The target was a DUF1643 domain-containing protein from an unclassified Rhodanobacter: MMSISPIDPSIRATIFSPDRMYRYALWREVDLLDSRYVLFICLNPSTAGELEDDPSVRRMVDFAKRWGFGALCVANLFAYCSTDPDVMKRAADPVGTFNDEWLVALASRASLVVAAWGKEGSHLSRADQVTELIPNLHCLVRNLDGSPRHPLYVRATTLPSPYP

The starting design was a 72-residue minibinder: MKEQFVVILHFKKAELAKPVVGFGEIDAPDEPFTIIYVFADEEEAKKAFDELKEKAKDLIESGEATIELEKL

Predicted structure:
């Protein structure tokens, strides 16, 4: 494959609910010659539709590249879009009606699924719910309380290990 | 802030999206959704818009999909 196609959703696409209040998936291409992707499950979207990758996304792209995957997919415990985590926590439905269905669909085709939602994943029991829903989770590093650490705070050379 | 250009597609059902956006093997929920492609370059955005519009033309004519090009 000689060039990146902007039409392929695995390149640089974002999947939202119709009202765009919920972000279910963010895709970034790593290597067009490889169809395998890694799925990271983080806490919540930091921004919607941002052109430049924030430091977290850049770090996850680096992990995907180091591990030899062709693409990165990012999903979240809570799909509600907000720049303010306190607004997300107070939303009537921070998870999103179809978020679990998206999580299952994305995880079922991923070559590796990494939990990376941090300590706040315990909010509304979401970490436990998703851990039961998605088999064969991995993490980079566990925090002292056992939660899976966010990739921004982990050394670039870290390899994934089974989680919990 | 740099300018952003987006192509916004809305599908009434996920199954309708597969031929247009190439979800491949992912079994997305069969519900309406929006997919947004983000570009830094206006010409790339316009090219993508024209290609996606052509791929989705029958769905757009039937009202099962919509497509927009916006500058953010």
């Amino acid at each position: 494959m000689m060039s990146i196609s902007p039409i392929d959703p695995s390149i640089r696409a974002t999947i939202f609910s119709p009202d765009r209040m919920y972000r279910y998936a963010l895709w970034r291409e790593v290597d067009l010659l490889d169809s395998r992707y890694v799925l990271f499950i983080c806490l919540n979207p930091s921004t919607a539709g941002e052109l430049e990758d924030d430091p977290s996304v850049r770090r996850m792209v680096d992990f995907a590249k180091r591990w030899g995957f062709g693409a990165l997919c990012v999903a979240n415990l809570f799909a509600y879009c907000s720049t303010d985590p306190d607004v997300m926590k107070r939303a009537a439905d921070p998870v999103g009606t179809f978020n679990d269905e998206w999580l299952v669909a994305l995880a079922s085709r991923a070559s590796l699924v990494v939990a990376a939602w941090g300590k706040e994943g315990s909010h509304l029991s979401r970490a436990d719910q998703v851990t039961e829903l998605i088999p064969n989770l991995h993490c980079l590093v566990r925090n002292l309380d056992g939660s899976p650490r966010h990739p921004l705070y982990v050394r670039a050379t870290t390899l994934p290990s089974p989680y919990p | 802030m740099k300018e952003q250009f987006v192509v916004i597609l809305h599908f009434k059902k996920a199954e309708l999206a597969k031929p247009v956006v190439g979800f491949g093997e992912i079994d997305a929920p069969d519900e309406p959704f929006t997919i947004i492609y983000v570009f830094a370059d206006e010409e790339e955005a316009k090219k993508a818009f024209d290609e996606l519009k052509e791929k989705a033309k029958d769905l757009i004519e039937s009202g099962e999909a919509t497509i927009e090009l916006e500058k953010l």

The site combined a strand edge with a neighboring helical surface. The binder's second strand paired with target T14 and F16 through backbone hydrogen bonds, while the preceding loop lay across target I15, W27, F98, W102 and R109. All structures and effects on binding were computed, not measured. Below, target residues are labeled as such, and all others belong to the binder.

H10K, in the first strand, gave higher predicted affinity than the starting design and became the running best. Histidine had packed against target P18, which lysine only grazed. The benefit may have been indirect, since T34 gained a hydrogen bond to the backbone of that proline.

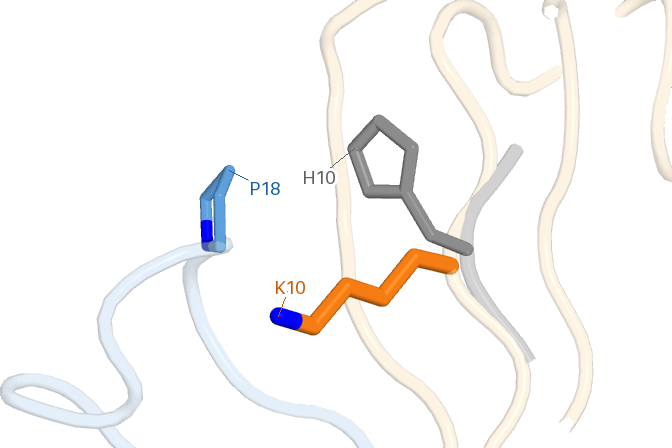
H10K beside target P18, with the old side chain gray, the new one orange and the target blue, as in all close-ups. Here and below, any dashes link polar atoms that lie close in one sampled model; a bond that most other predictions lack is treated as absent in the text.

With K18R, E25I and E51D, predicted affinity fell far below the running best. Loop residue E25 had formed a salt bridge and a backbone hydrogen bond with target R109, whereas isoleucine found no steady partner, and I26 lost target W27. These losses may have mattered most, as helical positions 18 and 51 had little or no target contact.

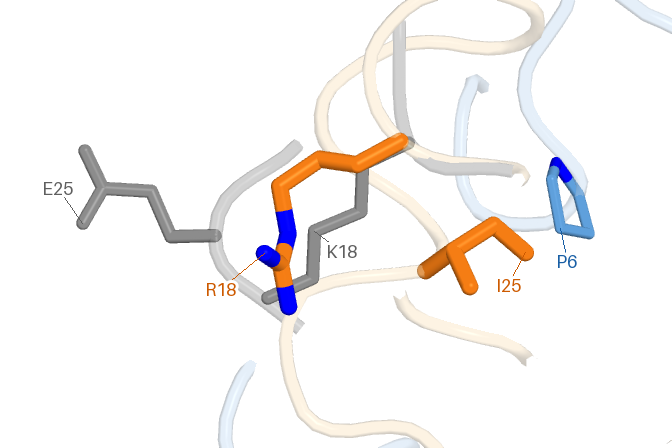
E25I and K18R near target P6, with the old binder overlaid on the new pose.

Predicted affinity was lower for Y37L, in the second strand. Leucine kept the tyrosine's contact with target A13 and added target I11, but the pose shifted. The broad aromatic ring may have seated the strand better.

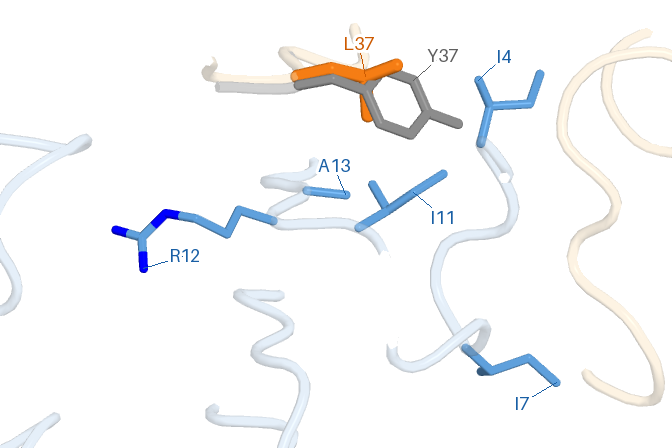
Y37L with target I7, I11 and A13.

The loop mutation E31I lowered predicted affinity. Both side chains packed against target F98, but isoleucine could not replace the glutamate's hydrogen bond to target W102. New packing of F33 on target I15 apparently did not compensate.

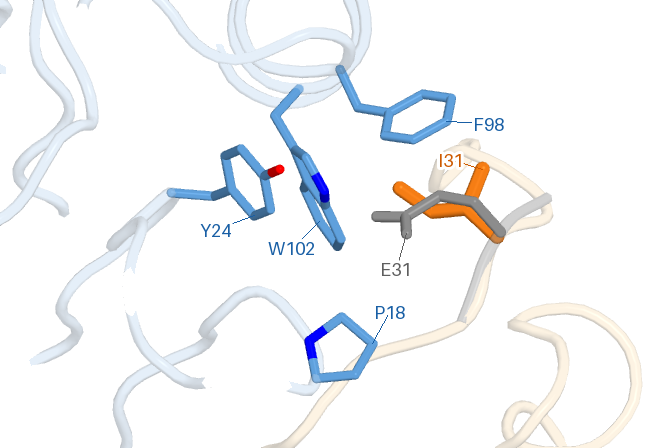
E31I with target F98 and W102.

Combining F23K, E25D and E31V in the same loop resulted in lower predicted affinity. Lysine gave up the phenylalanine's packing on target I15 and W102, the shorter aspartate scarcely reached target R109, and valine lacked the hydrogen bond to target W102. The pose shifted, and the three contributions could not be separated.

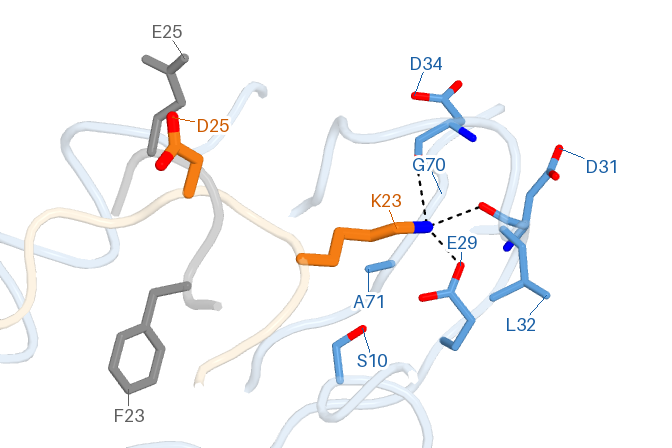
F23K and E25D near target S10, E29 and D31, with the old binder overlaid on the new pose.

For A28L, predicted affinity was lower. Leucine rested on target W102 as alanine had, but E31 came close to the like-charged target E101, and T34 lost its hydrogen bond to target P18. Although F33 gained packing, the extra bulk probably disturbed the loop's fit.

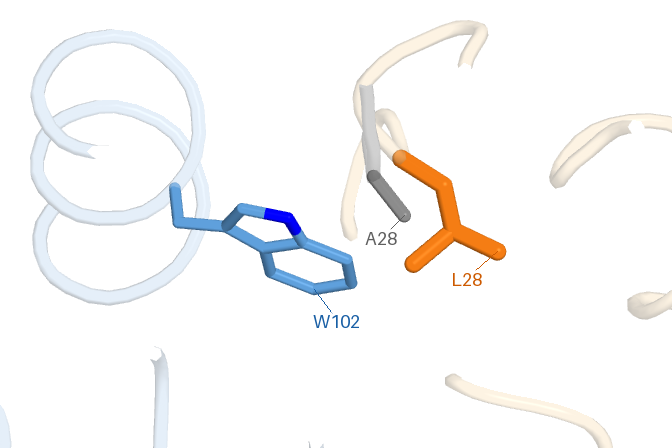
A28L with target W102.

F23Q produced much lower predicted affinity. The phenylalanine had spanned target I15 and W102, while glutamine merely brushed target P6. I35 also lost target I15, and T34 its hydrogen bond to target P18. This single mutation suggested that a large nonpolar side chain at position 23 supported both the loop and the adjacent strand.

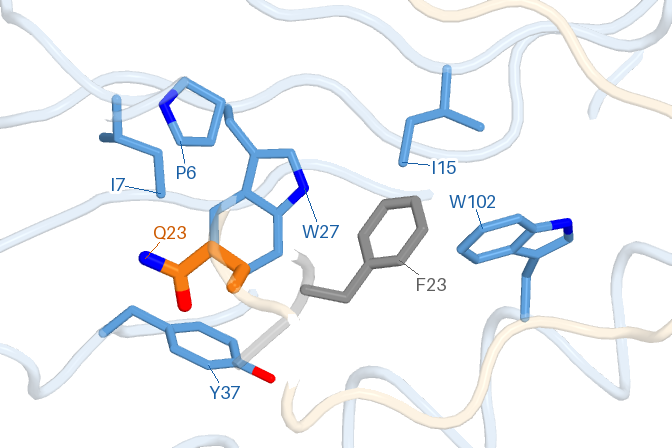
F23Q with target P6, I15 and W102.

A variant carrying A28V, P29A and E31D had far lower predicted affinity. All three original loop residues had contacted target W102, with P29 also against target E101. Removing the rigid proline may have loosened the loop, but the modelled placement was too uncertain to assign new contacts or a cause.

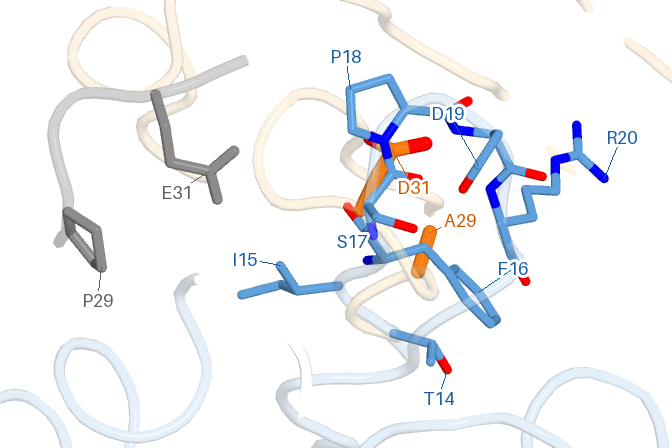
E31D and P29A near target I15, F16 and P18, with the variant overlaid on the earlier design's pose.

Predicted affinity was lower with T34S and I36Q, although both strand positions kept their backbone pairing. Serine lost the hydrogen bond to target P18. Glutamine exchanged packing on target F16 and R20 for hydrogen bonds to target R20 and E50, which may be worth little where water competes for them.

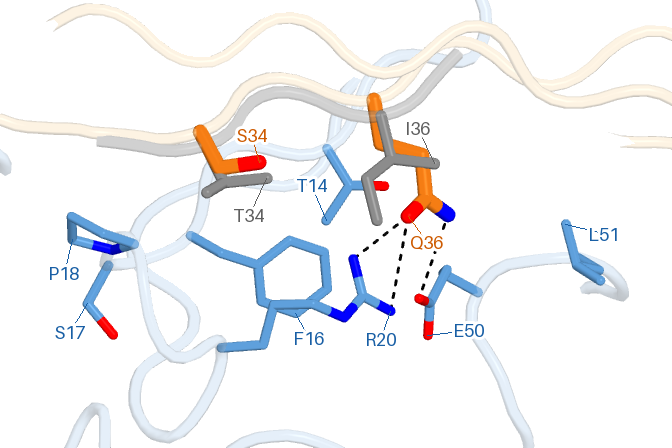
I36Q and T34S with target F16, P18, R20 and E50.

Q4L, I36Q and Y37V together led to much lower predicted affinity. In the first strand, L4 packed on target E50 and L51 but lost the glutamine's hydrogen bond to the backbone of the latter. Q36 touched target F16 and hydrogen-bonded to target R20, and V37 still met target A13. These modest changes did not explain the size of the drop.

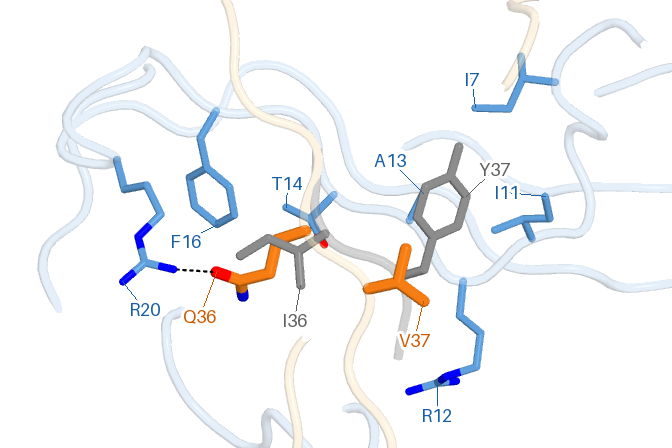
I36Q and Y37V with target A13, T14, F16 and R20.

With E31S, F33I and I36V, predicted affinity was higher, and this variant became the running best. Serine preserved both the packing on target F98 and the hydrogen bond to target W102, without a negative charge near target E101. At the start of the second strand, I33 packed on target I15, Y24 and W102, where phenylalanine had made only glancing contacts. V36 retained target T14 and F16 but not R20. Nearby, A14, P29 and P32 gained packing while A28 and I35 lost some. The smaller side chains may have allowed a closer fit, though none was tested alone.

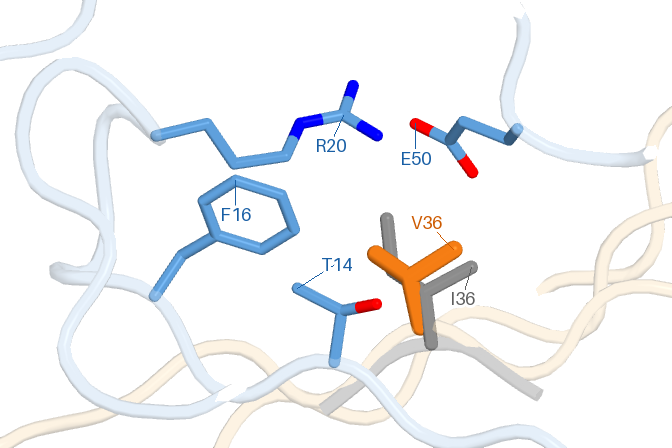
I36V with target T14, F16 and R20.

I26V left predicted affinity essentially unchanged and was not kept. Valine maintained contact with target A105 and R109 and traded target W27 for target Y37 and L106, while F39 gained target I11. This part of the loop seemed to accept either branched hydrophobic residue.

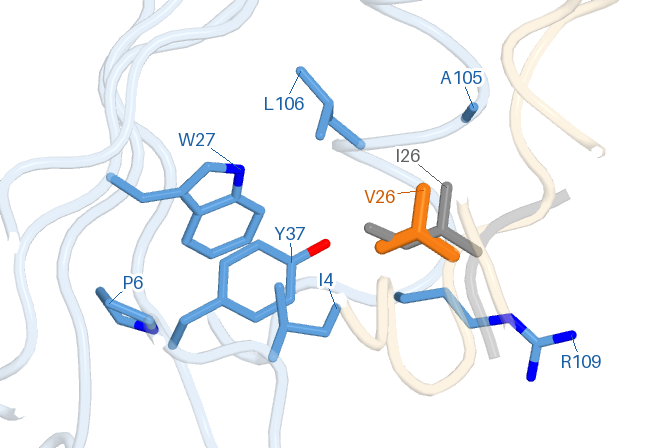
I26V with target W27, Y37, A105, L106 and R109.

Predicted affinity was far lower for Q4Y, T34R and A40F, and the binder adopted a different pose. Y4 left target L51 for target F98 and E101, and F40, at a previously unengaged loop position, met target T97 and F98. R34 paired with the backbone of target R12 and T14 instead of F16. The three larger side chains may not have fitted the original strand register.

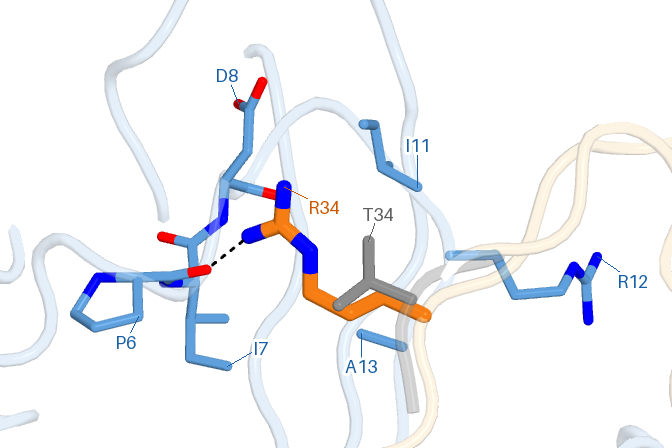
T34R with target P6, I11, R12 and A13, with the old binder overlaid on the new pose.

K2R with E25L gave higher predicted affinity, and both mutations entered the running best. Position 2 had no steady target contact before or after. L25 left target R109 to pack on target W27, S35 and Y37, and I26 moved from target A105 and R109 onto target Y37, W102 and L106. Q4 lost target L51. Burial against aromatic rings probably outweighed the polar contacts given up, a gain that isoleucine at position 25 had not achieved in its own variant.

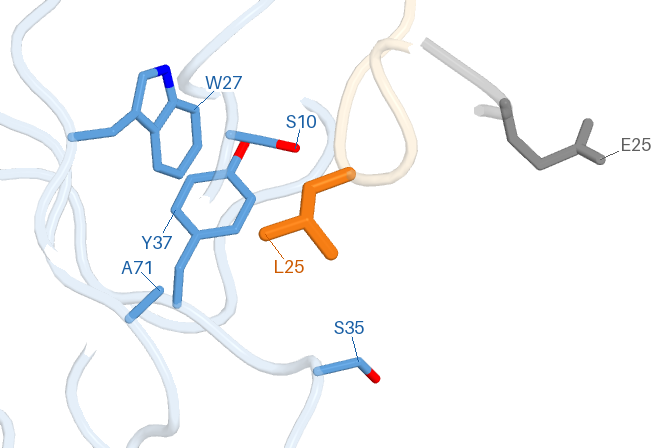
E25L with target W27, S35 and Y37, with the old binder overlaid on the new pose.

P29D and E44R yielded much lower predicted affinity. Proline had packed on target E101, W102 and A105, whereas aspartate made no steady contact. The pose shifted, and L25 and I26 lost part of their packing. Since helical position 44 stayed clear of the target, the likelier cause was replacing a rigid, nonpolar ring with an acid near target E101.

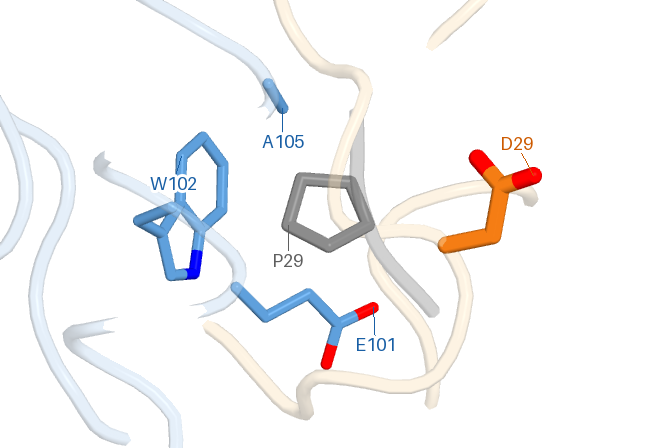
P29D with target E101, W102 and A105.

For the strand mutations K10A, I35M and F39N, predicted affinity was far lower. K10 and I35 had touched the target only lightly, while F39 had packed on target P6. Losing that aromatic ring could have affected the interface or the binder's own fold, but no reliable pose emerged to distinguish these possibilities.

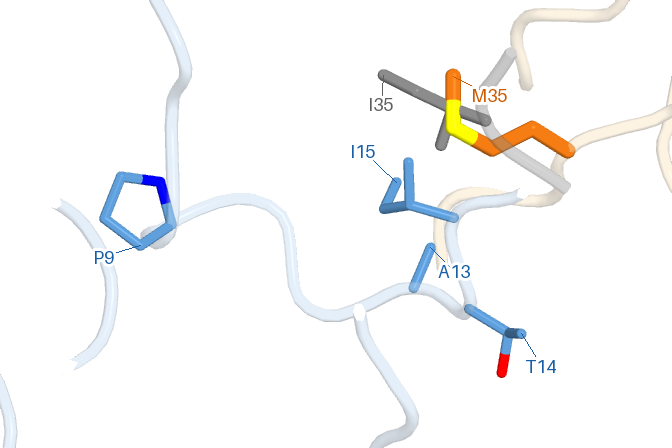
I35M with target A13, T14 and I15.

The best design overall carried K2R, H10K, E25L, E31S, F33I and I36V. It had a confidently modelled interface and much higher predicted affinity than the starting design: MREQFVVILKFKKAELAKPVVGFGLIDAPDSPITIVYVFADEEEAKKAFDELKEKAKDLIESGEATIELEKL

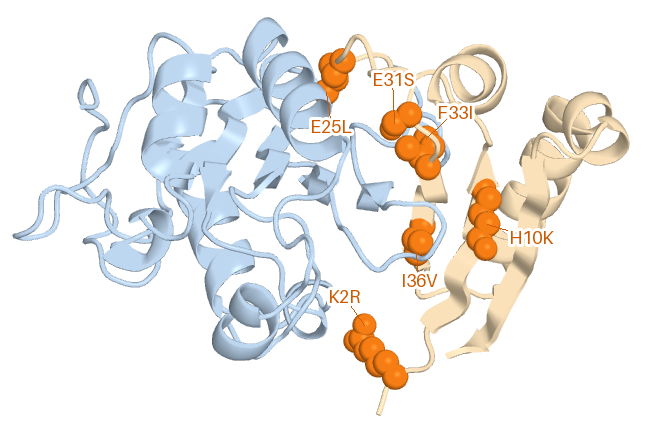
The final complex, with the target pale blue, the binder pale orange and side chains that differ from the start as orange spheres.

The predictions favored a binder that paired a strand with target T14 and F16 and covered the adjoining surface with a closely fitting, largely hydrophobic loop. Along the strand, they favored isoleucine at 33 against target I15, Y24 and W102, threonine at 34 for its hydrogen bond to target P18, a branched nonpolar residue at 36 against target F16, and aromatic rings at 37 and 39 near target P6. In the loop, they favored phenylalanine at 23 across target I15 and W102, leucine at 25 and isoleucine or valine at 26 against target Y37 and its neighbors, alanine at 28 and proline at 29. Position 31 appeared to need a hydrogen bond to target W102, and D27 supplied a salt bridge to target R109 in the final model. The changes to avoid, according to these predictions, were polar residues at 23 or 36, extra bulk at 28, loss of P29 or Y37, purely nonpolar residues at 31, and large substitutions that displaced the strand pairing.